Designing a minibinder against a ChrR-like cupin protein

The binder covers a largely hydrophobic face of beta strands, bordered by loops and short helical segments, on a ChrR-like cupin domain-containing protein from Pseudomonadota. All structures and binding effects described here are computed, with no input from experiment.

Target sequence: MKPALIEKIVDFGALDWEHPPHFDEGIDQVVLVDTLDEHAKRGMRTRIVRFAPGRGTLVPFVHDYHEEVYLITGDQSRYDVGSQVRFETYQPGSYFVRPAGTPHGPLCSDAGCLLLEIHYYGHREDAR

Starting binder sequence: MKLIEEIKRFIRLVMELVELIIKELKKQNKENGDKKELNERIEAVYRIGIRIIYIHVQDLLEEQ

The binder has 64 residues and lays two helices across this face. From helix 1, L17 rests on target L32, I48 and L116, I21 meets target I72, and F10 meets target V33. From helix 2, I48 lies against target Y70 and Y95, I52 and I55 continue along the strands, and R51 forms a salt bridge with target E68. Each round is made from, and compared with, the best design so far, called the reference.

Round 1 makes E16V and L17W in helix 1, and the pair is predicted to improve binding. The tryptophan keeps the leucine's contacts with target L32 and I48, gives up L116, and reaches V30 and V31. The old glutamate only grazed the target near E7, and the valine has no lasting contact. The binder also shifts, bringing its L25, A44 and I48 against target I72, Y70 and L116, respectively. The broad ring may cover the strands better, and removing a negative charge near target E7 may help, but the effects cannot be separated. This variant becomes the reference.

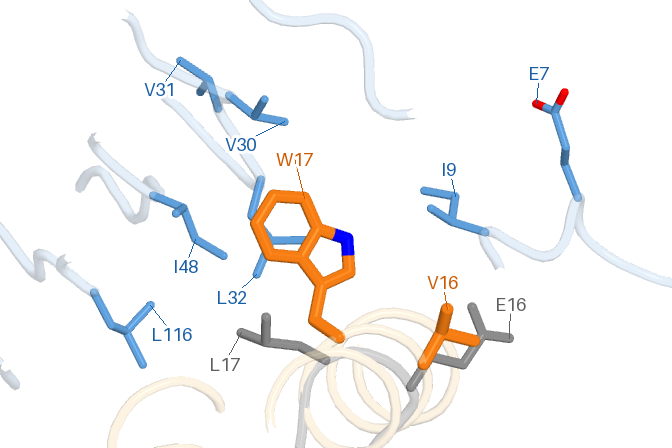
L17W and E16V near target E7, V30, V31, L32 and I48, with old side chains in gray, new ones in orange and target residues in blue. Dashes in these pictures mark polar contacts in a single prediction; the text goes by what most predictions agree on, which may be fewer bonds.

Round 2 combines W17L with I48L in helix 2 and is predicted to impair binding. Leucine 17 regains target L116 but lets go of V30 and V31, and binder A44 leaves target Y70. Leucine 48 touches the same residues as the isoleucine did. The lost ring is a plausible cause, though the altered shape at position 48 could contribute. The reference stands.

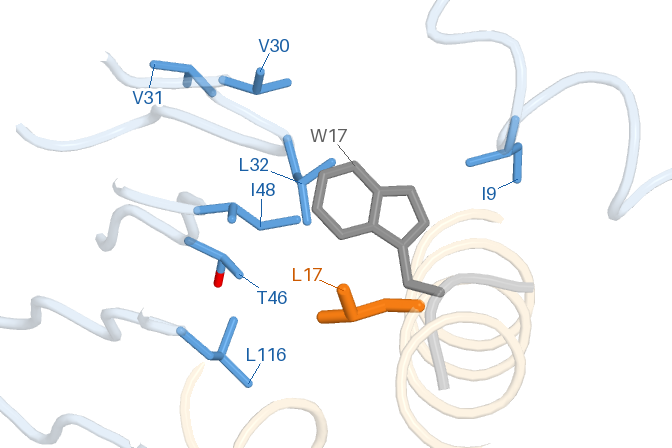
W17L beside target V30, V31, L32, I48 and L116.

In round 3, E37R in helix 2 is predicted to be harmless, with no clear gain. Neither side chain holds a contact with the target, which probably explains why reversing the charge matters so little. Neutral substitutions like this are not carried forward.

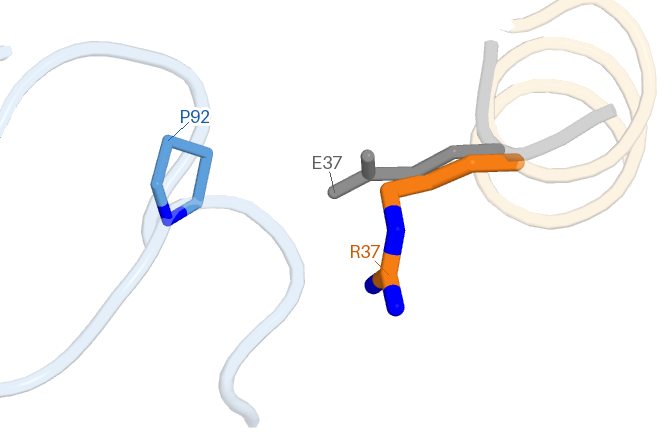
E37R near target P92.

Round 4 tries R12K in helix 1, and predicted binding stays about the same. The positive charge is preserved, and neither arginine nor lysine engages the target consistently.

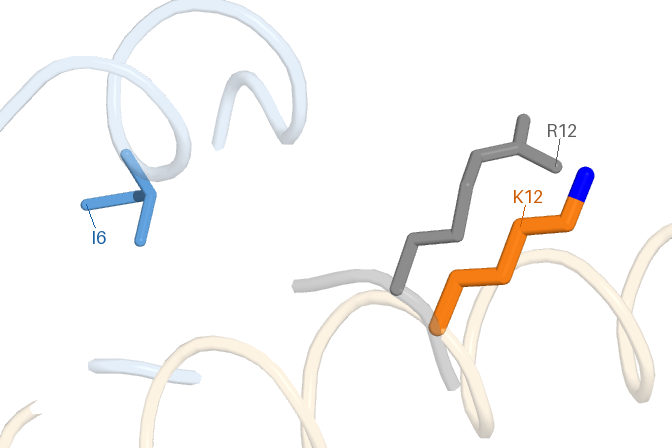
R12K near target I6.

Round 5 pairs F10V with L13I in helix 1, a combination predicted to be harmful. F10 lay against target V33, which the short valine does not hold, and L13 sat on target L32, which isoleucine only skims. In helix 2, binder I48 and I52 lose target L116, and I52 also loses target T46. These beta-branched replacements may lack the reach to seat this end of the binder. Both are dropped.

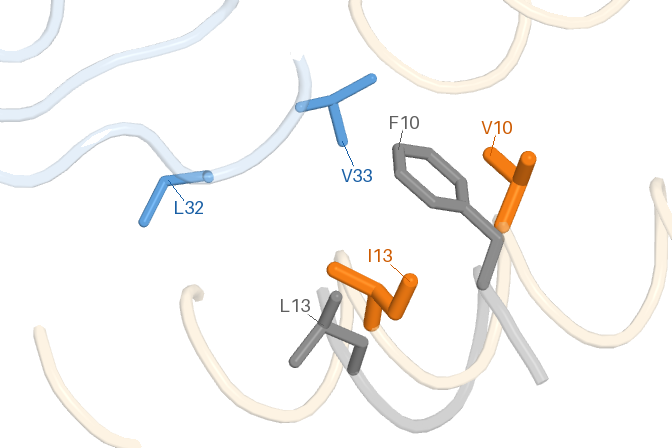
F10V and L13I beside target L32 and V33.

Round 6 introduces I55M in helix 2, which is predicted to improve binding. Methionine retains the isoleucine's contacts with target M44 and Y120 and adds I118 and R124, while its backbone hydrogen bonds to that arginine. Nearby, binder R51 and Q58 gain hydrogen bonds to the backbone of target E125 and H123, respectively, and R51 meets target A127. Binder I52 loses target L116, and binder D59 loses target G43. The longer, flexible side chain seems to fill the space between the strands and the target's C-terminal tail, letting the tail settle along the helix. I55M joins the reference.

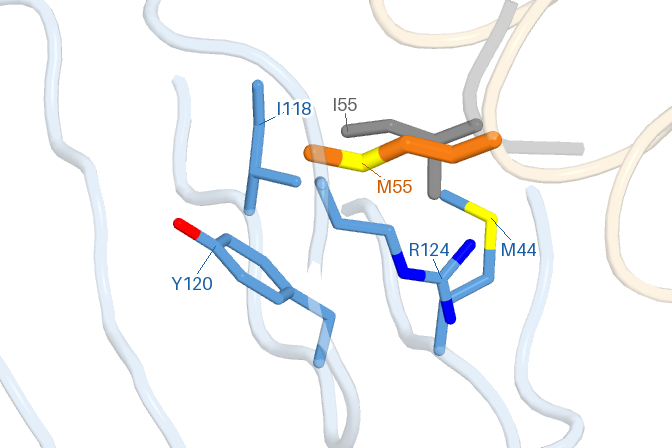
I55M among target M44, I118, Y120 and R124.

In round 7, E63W at the end of helix 2 is predicted to impair binding severely. The glutamate formed a salt bridge with target R42, whereas tryptophan merely leans on it. Binder R51 and Q58 also lose their backbone hydrogen bonds to the target's tail. Charge pairing probably anchors this end in a way that a large neutral ring cannot, and E63 stays.

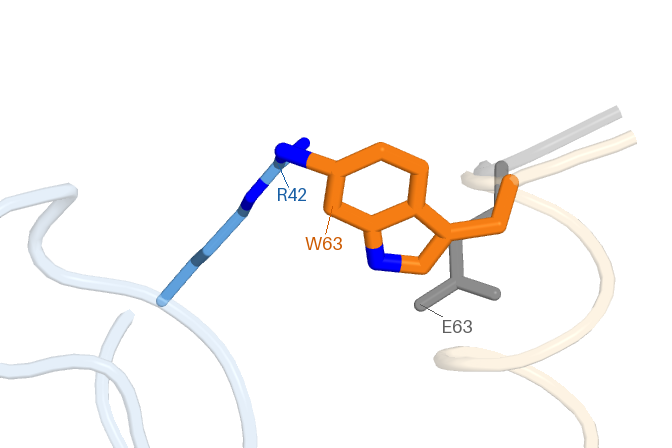
E63W beside target R42.

Round 8 tests V16N in helix 1 and is predicted to be harmless. In the current reference the valine touches target I6, and asparagine gives this up, while binder L20 picks up target L15. The valine's contact appears dispensable, but with no gain the reference is unchanged.

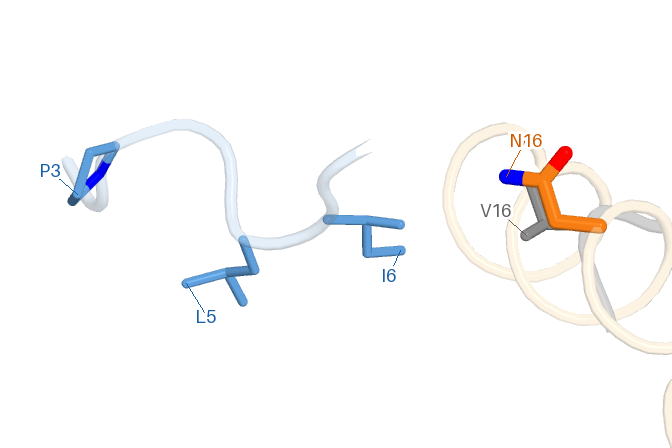
V16N near target P3, L5 and I6.

Round 9 brings R12K and E37R together, with little predicted effect on binding. The lysine just brushes target P3, and the arginine still has no partner. Binder R41 gains a hydrogen bond to the backbone of target P92 without evident benefit, so the pair is set aside.

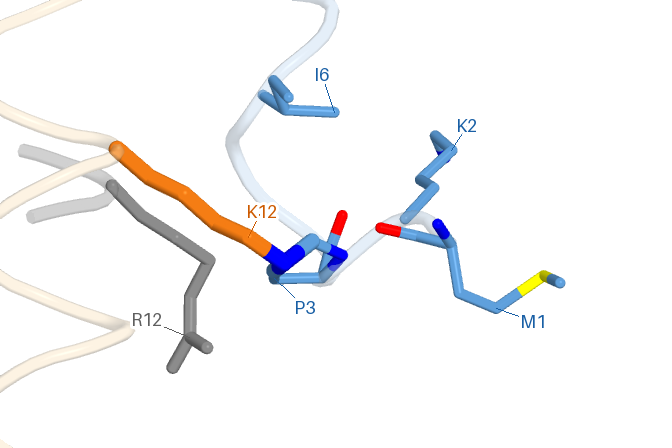
R12K near target M1, K2, P3 and I6.

Round 10 places L25R in helix 1 and is predicted to be very harmful. The leucine rested on target I72. The variant cannot be placed reliably on the target, so its contacts are unknown, but putting a charge against a hydrophobic side chain is likely to be costly. L25 is retained.

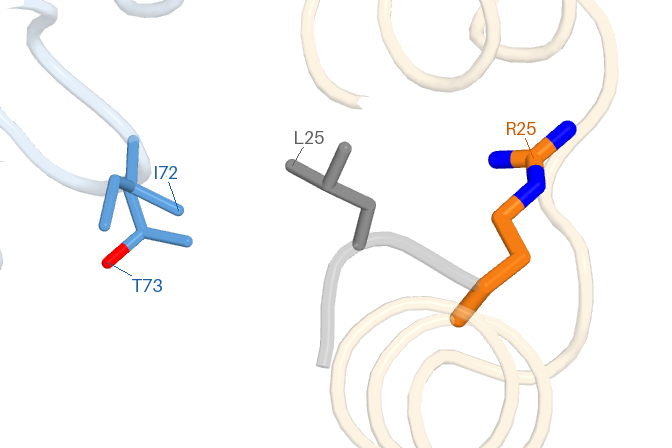
L25R laid onto the earlier design's pose, beside target I72 and T73.

For round 11, I50K in helix 2 is predicted to be harmless. Neither residue has a stable target contact, and the loss of a hydrogen bond between binder Q58 and target R124 has little apparent cost. Unlike position 25, this site lies away from the target, presumably leaving the charge in water. The reference is kept.

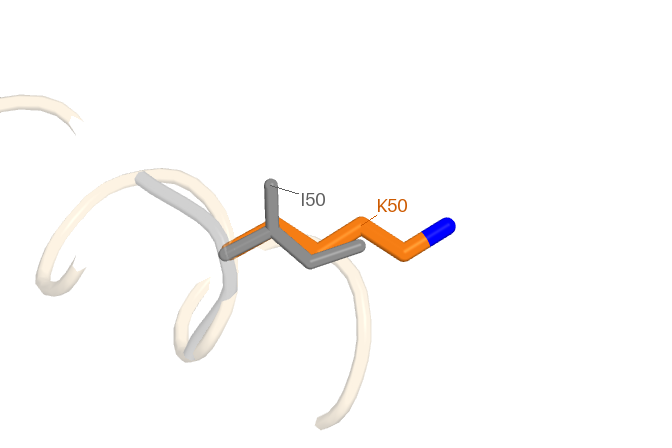
I50K, with no target residue close enough to be drawn.

Round 12 makes I21Y in helix 1, which is predicted to impair binding greatly. The isoleucine fitted among target F12, I48 and I72, and with tyrosine no dependable bound arrangement emerges. A rigid ring with a polar hydroxyl probably overfills this hydrophobic recess. The substitution is discarded.

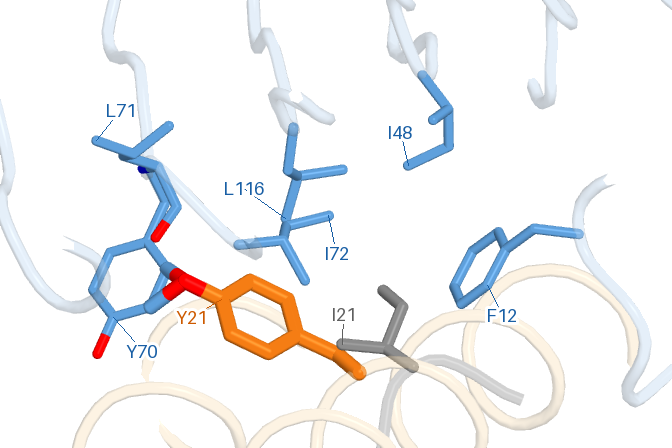
I21Y among target F12, I48, Y70, I72 and L116.

In round 13, V14I in helix 1 leaves predicted binding essentially level. Valine lies at the fringe of target L32, and the slightly larger isoleucine establishes no firm contact, so the extra carbon seems to have nothing to fill. V14 remains.

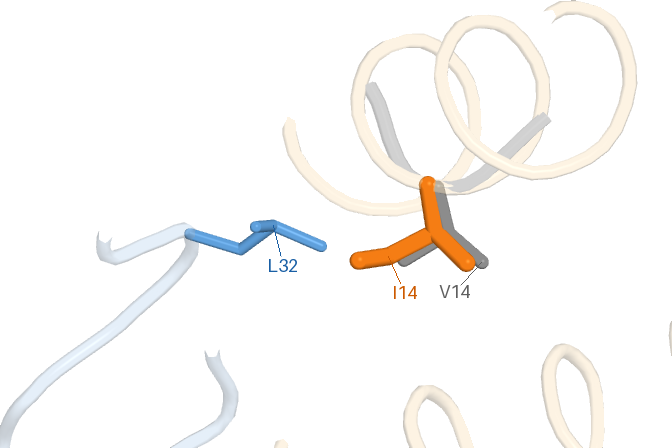
V14I near target L32.

Round 14 tries I11V, also in helix 1, and is predicted to be harmless. Neither side chain sits steadily on the target, and the reference carries on.

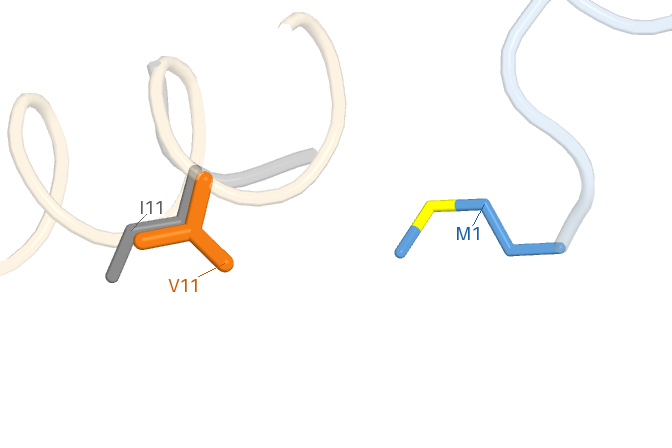
I11V near target M1.

Round 15 joins L13I and V16N, which together are predicted to be neutral. Position 13 moves from target L32 to L5. The asparagine now touches target I6 and hydrogen bonds to its backbone, while binder W17 and L20 gain target I6 and L15, respectively. These additions bring no net advantage, and the pair is not adopted. The tolerance of L13I here hints that F10V mattered more in round 5, although the backgrounds differ.

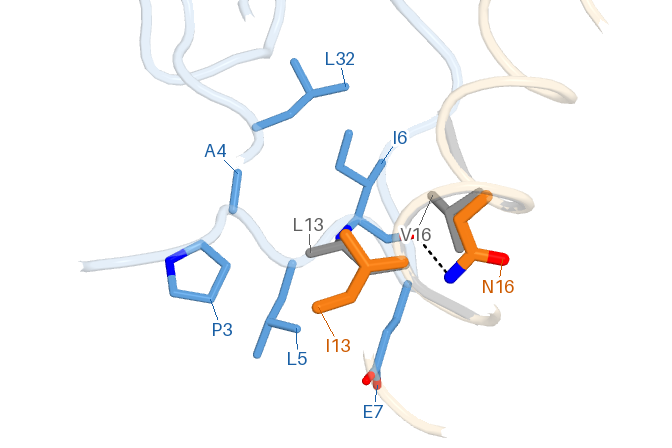
L13I and V16N near target L5, I6, E7 and L32.

With I11A, round 16 is predicted to be harmless. Alanine, like isoleucine and valine, makes no persistent target contact, suggesting that size at this position matters little to the interface. I11 stays.

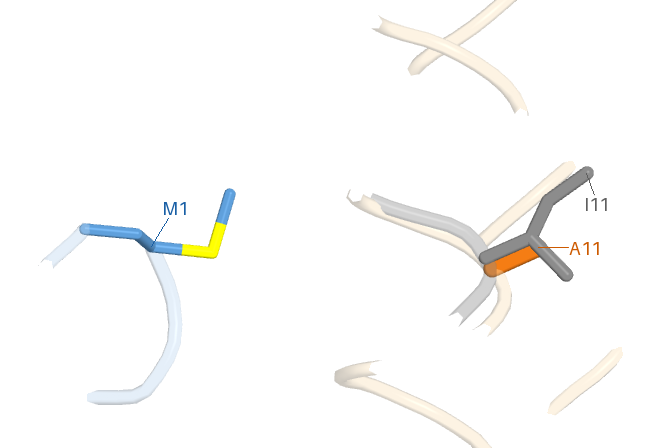
I11A near target M1.

Round 17 combines L13I with W17L and is predicted to be strongly harmful. Isoleucine 13 keeps only a glancing contact with target L32, and leucine 17 holds target L32 and I48 but loses V30 and V31. Binder I48 also leaves target L116, and binder Q58 loses its hydrogen bond to target R124. Read alongside rounds 2 and 15, this points toward the tryptophan, though loosening both neighbours of target L32 may compound the loss. Neither substitution is kept.

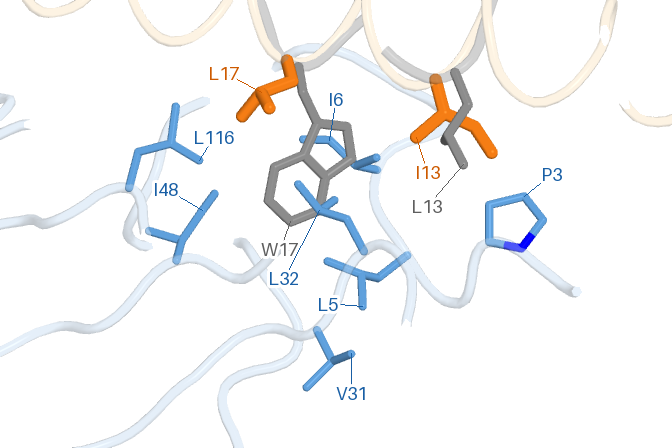
L13I and W17L near target I6, V31, L32, I48 and L116.

Round 18 makes L20A in helix 1, and predicted binding hardly changes. The leucine only skirted target I9 through F12 and L15, while alanine sits against target F12. The longer side chain apparently contributes little, and the reference is retained.

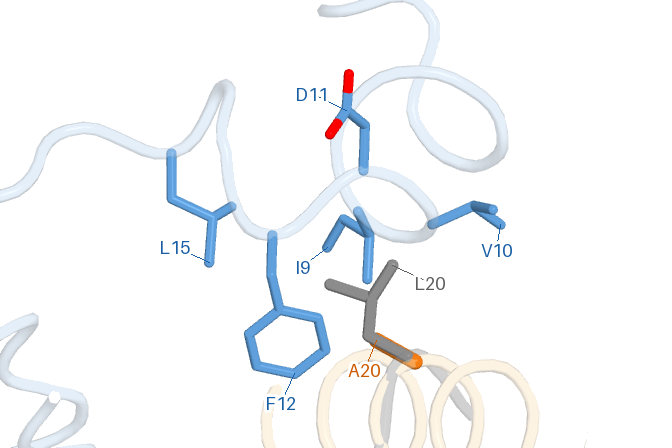
L20A beside target I9, V10, D11, F12 and L15.

The best design overall is the reference from round 6. It carries E16V, L17W and I55M, has a confidently modelled interface, and is predicted to bind far better than the start.

Final binder sequence: MKLIEEIKRFIRLVMVWVELIIKELKKQNKENGDKKELNERIEAVYRIGIRIIYMHVQDLLEEQ

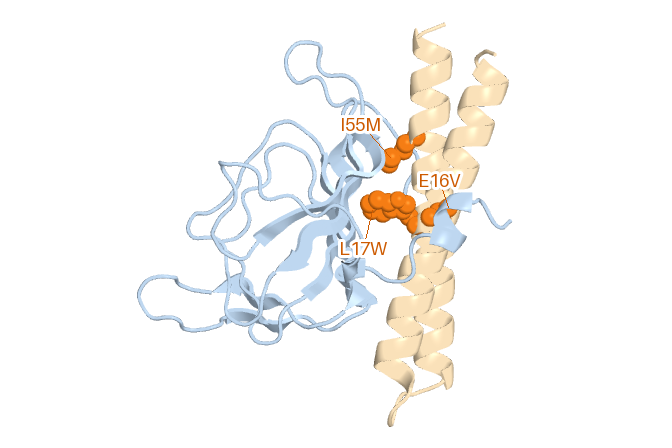
The whole final complex, with the target in pale blue, the binder in pale orange and the side chains from E16V, L17W and I55M as orange spheres.

The predictions favor a hydrophobic binder face with side chains sized to each part of the target's sheet. On helix 1, that means a broad aromatic at position 17 over target V30, V31, L32 and I48, although this tryptophan was never tested alone. It also means a compact aliphatic residue at 21 and a nonpolar one at 25, both against target I72. Binder F10 and L13 extend the face over target V33 and L32, and replacing them together is disfavored.

On helix 2, binder I48 and I52 cover the strands, and flexible methionine is preferred to isoleucine at 55, where the sheet meets the target's tail. Complementary charges line the edge, with binder R51, D59 and E63 pairing with target E68, R124 and R42, respectively, though only E63 was varied.

The changes to avoid, by these predictions, are a bulky polar ring at binder position 21, a positive charge at 25, an aromatic in place of the acid at 63, and a return to leucine at 17. Positions 11, 12, 14, 20, 37 and 50 tolerate the substitutions tried, as does 16 in going from valine to asparagine, but none of these changes is predicted to improve binding.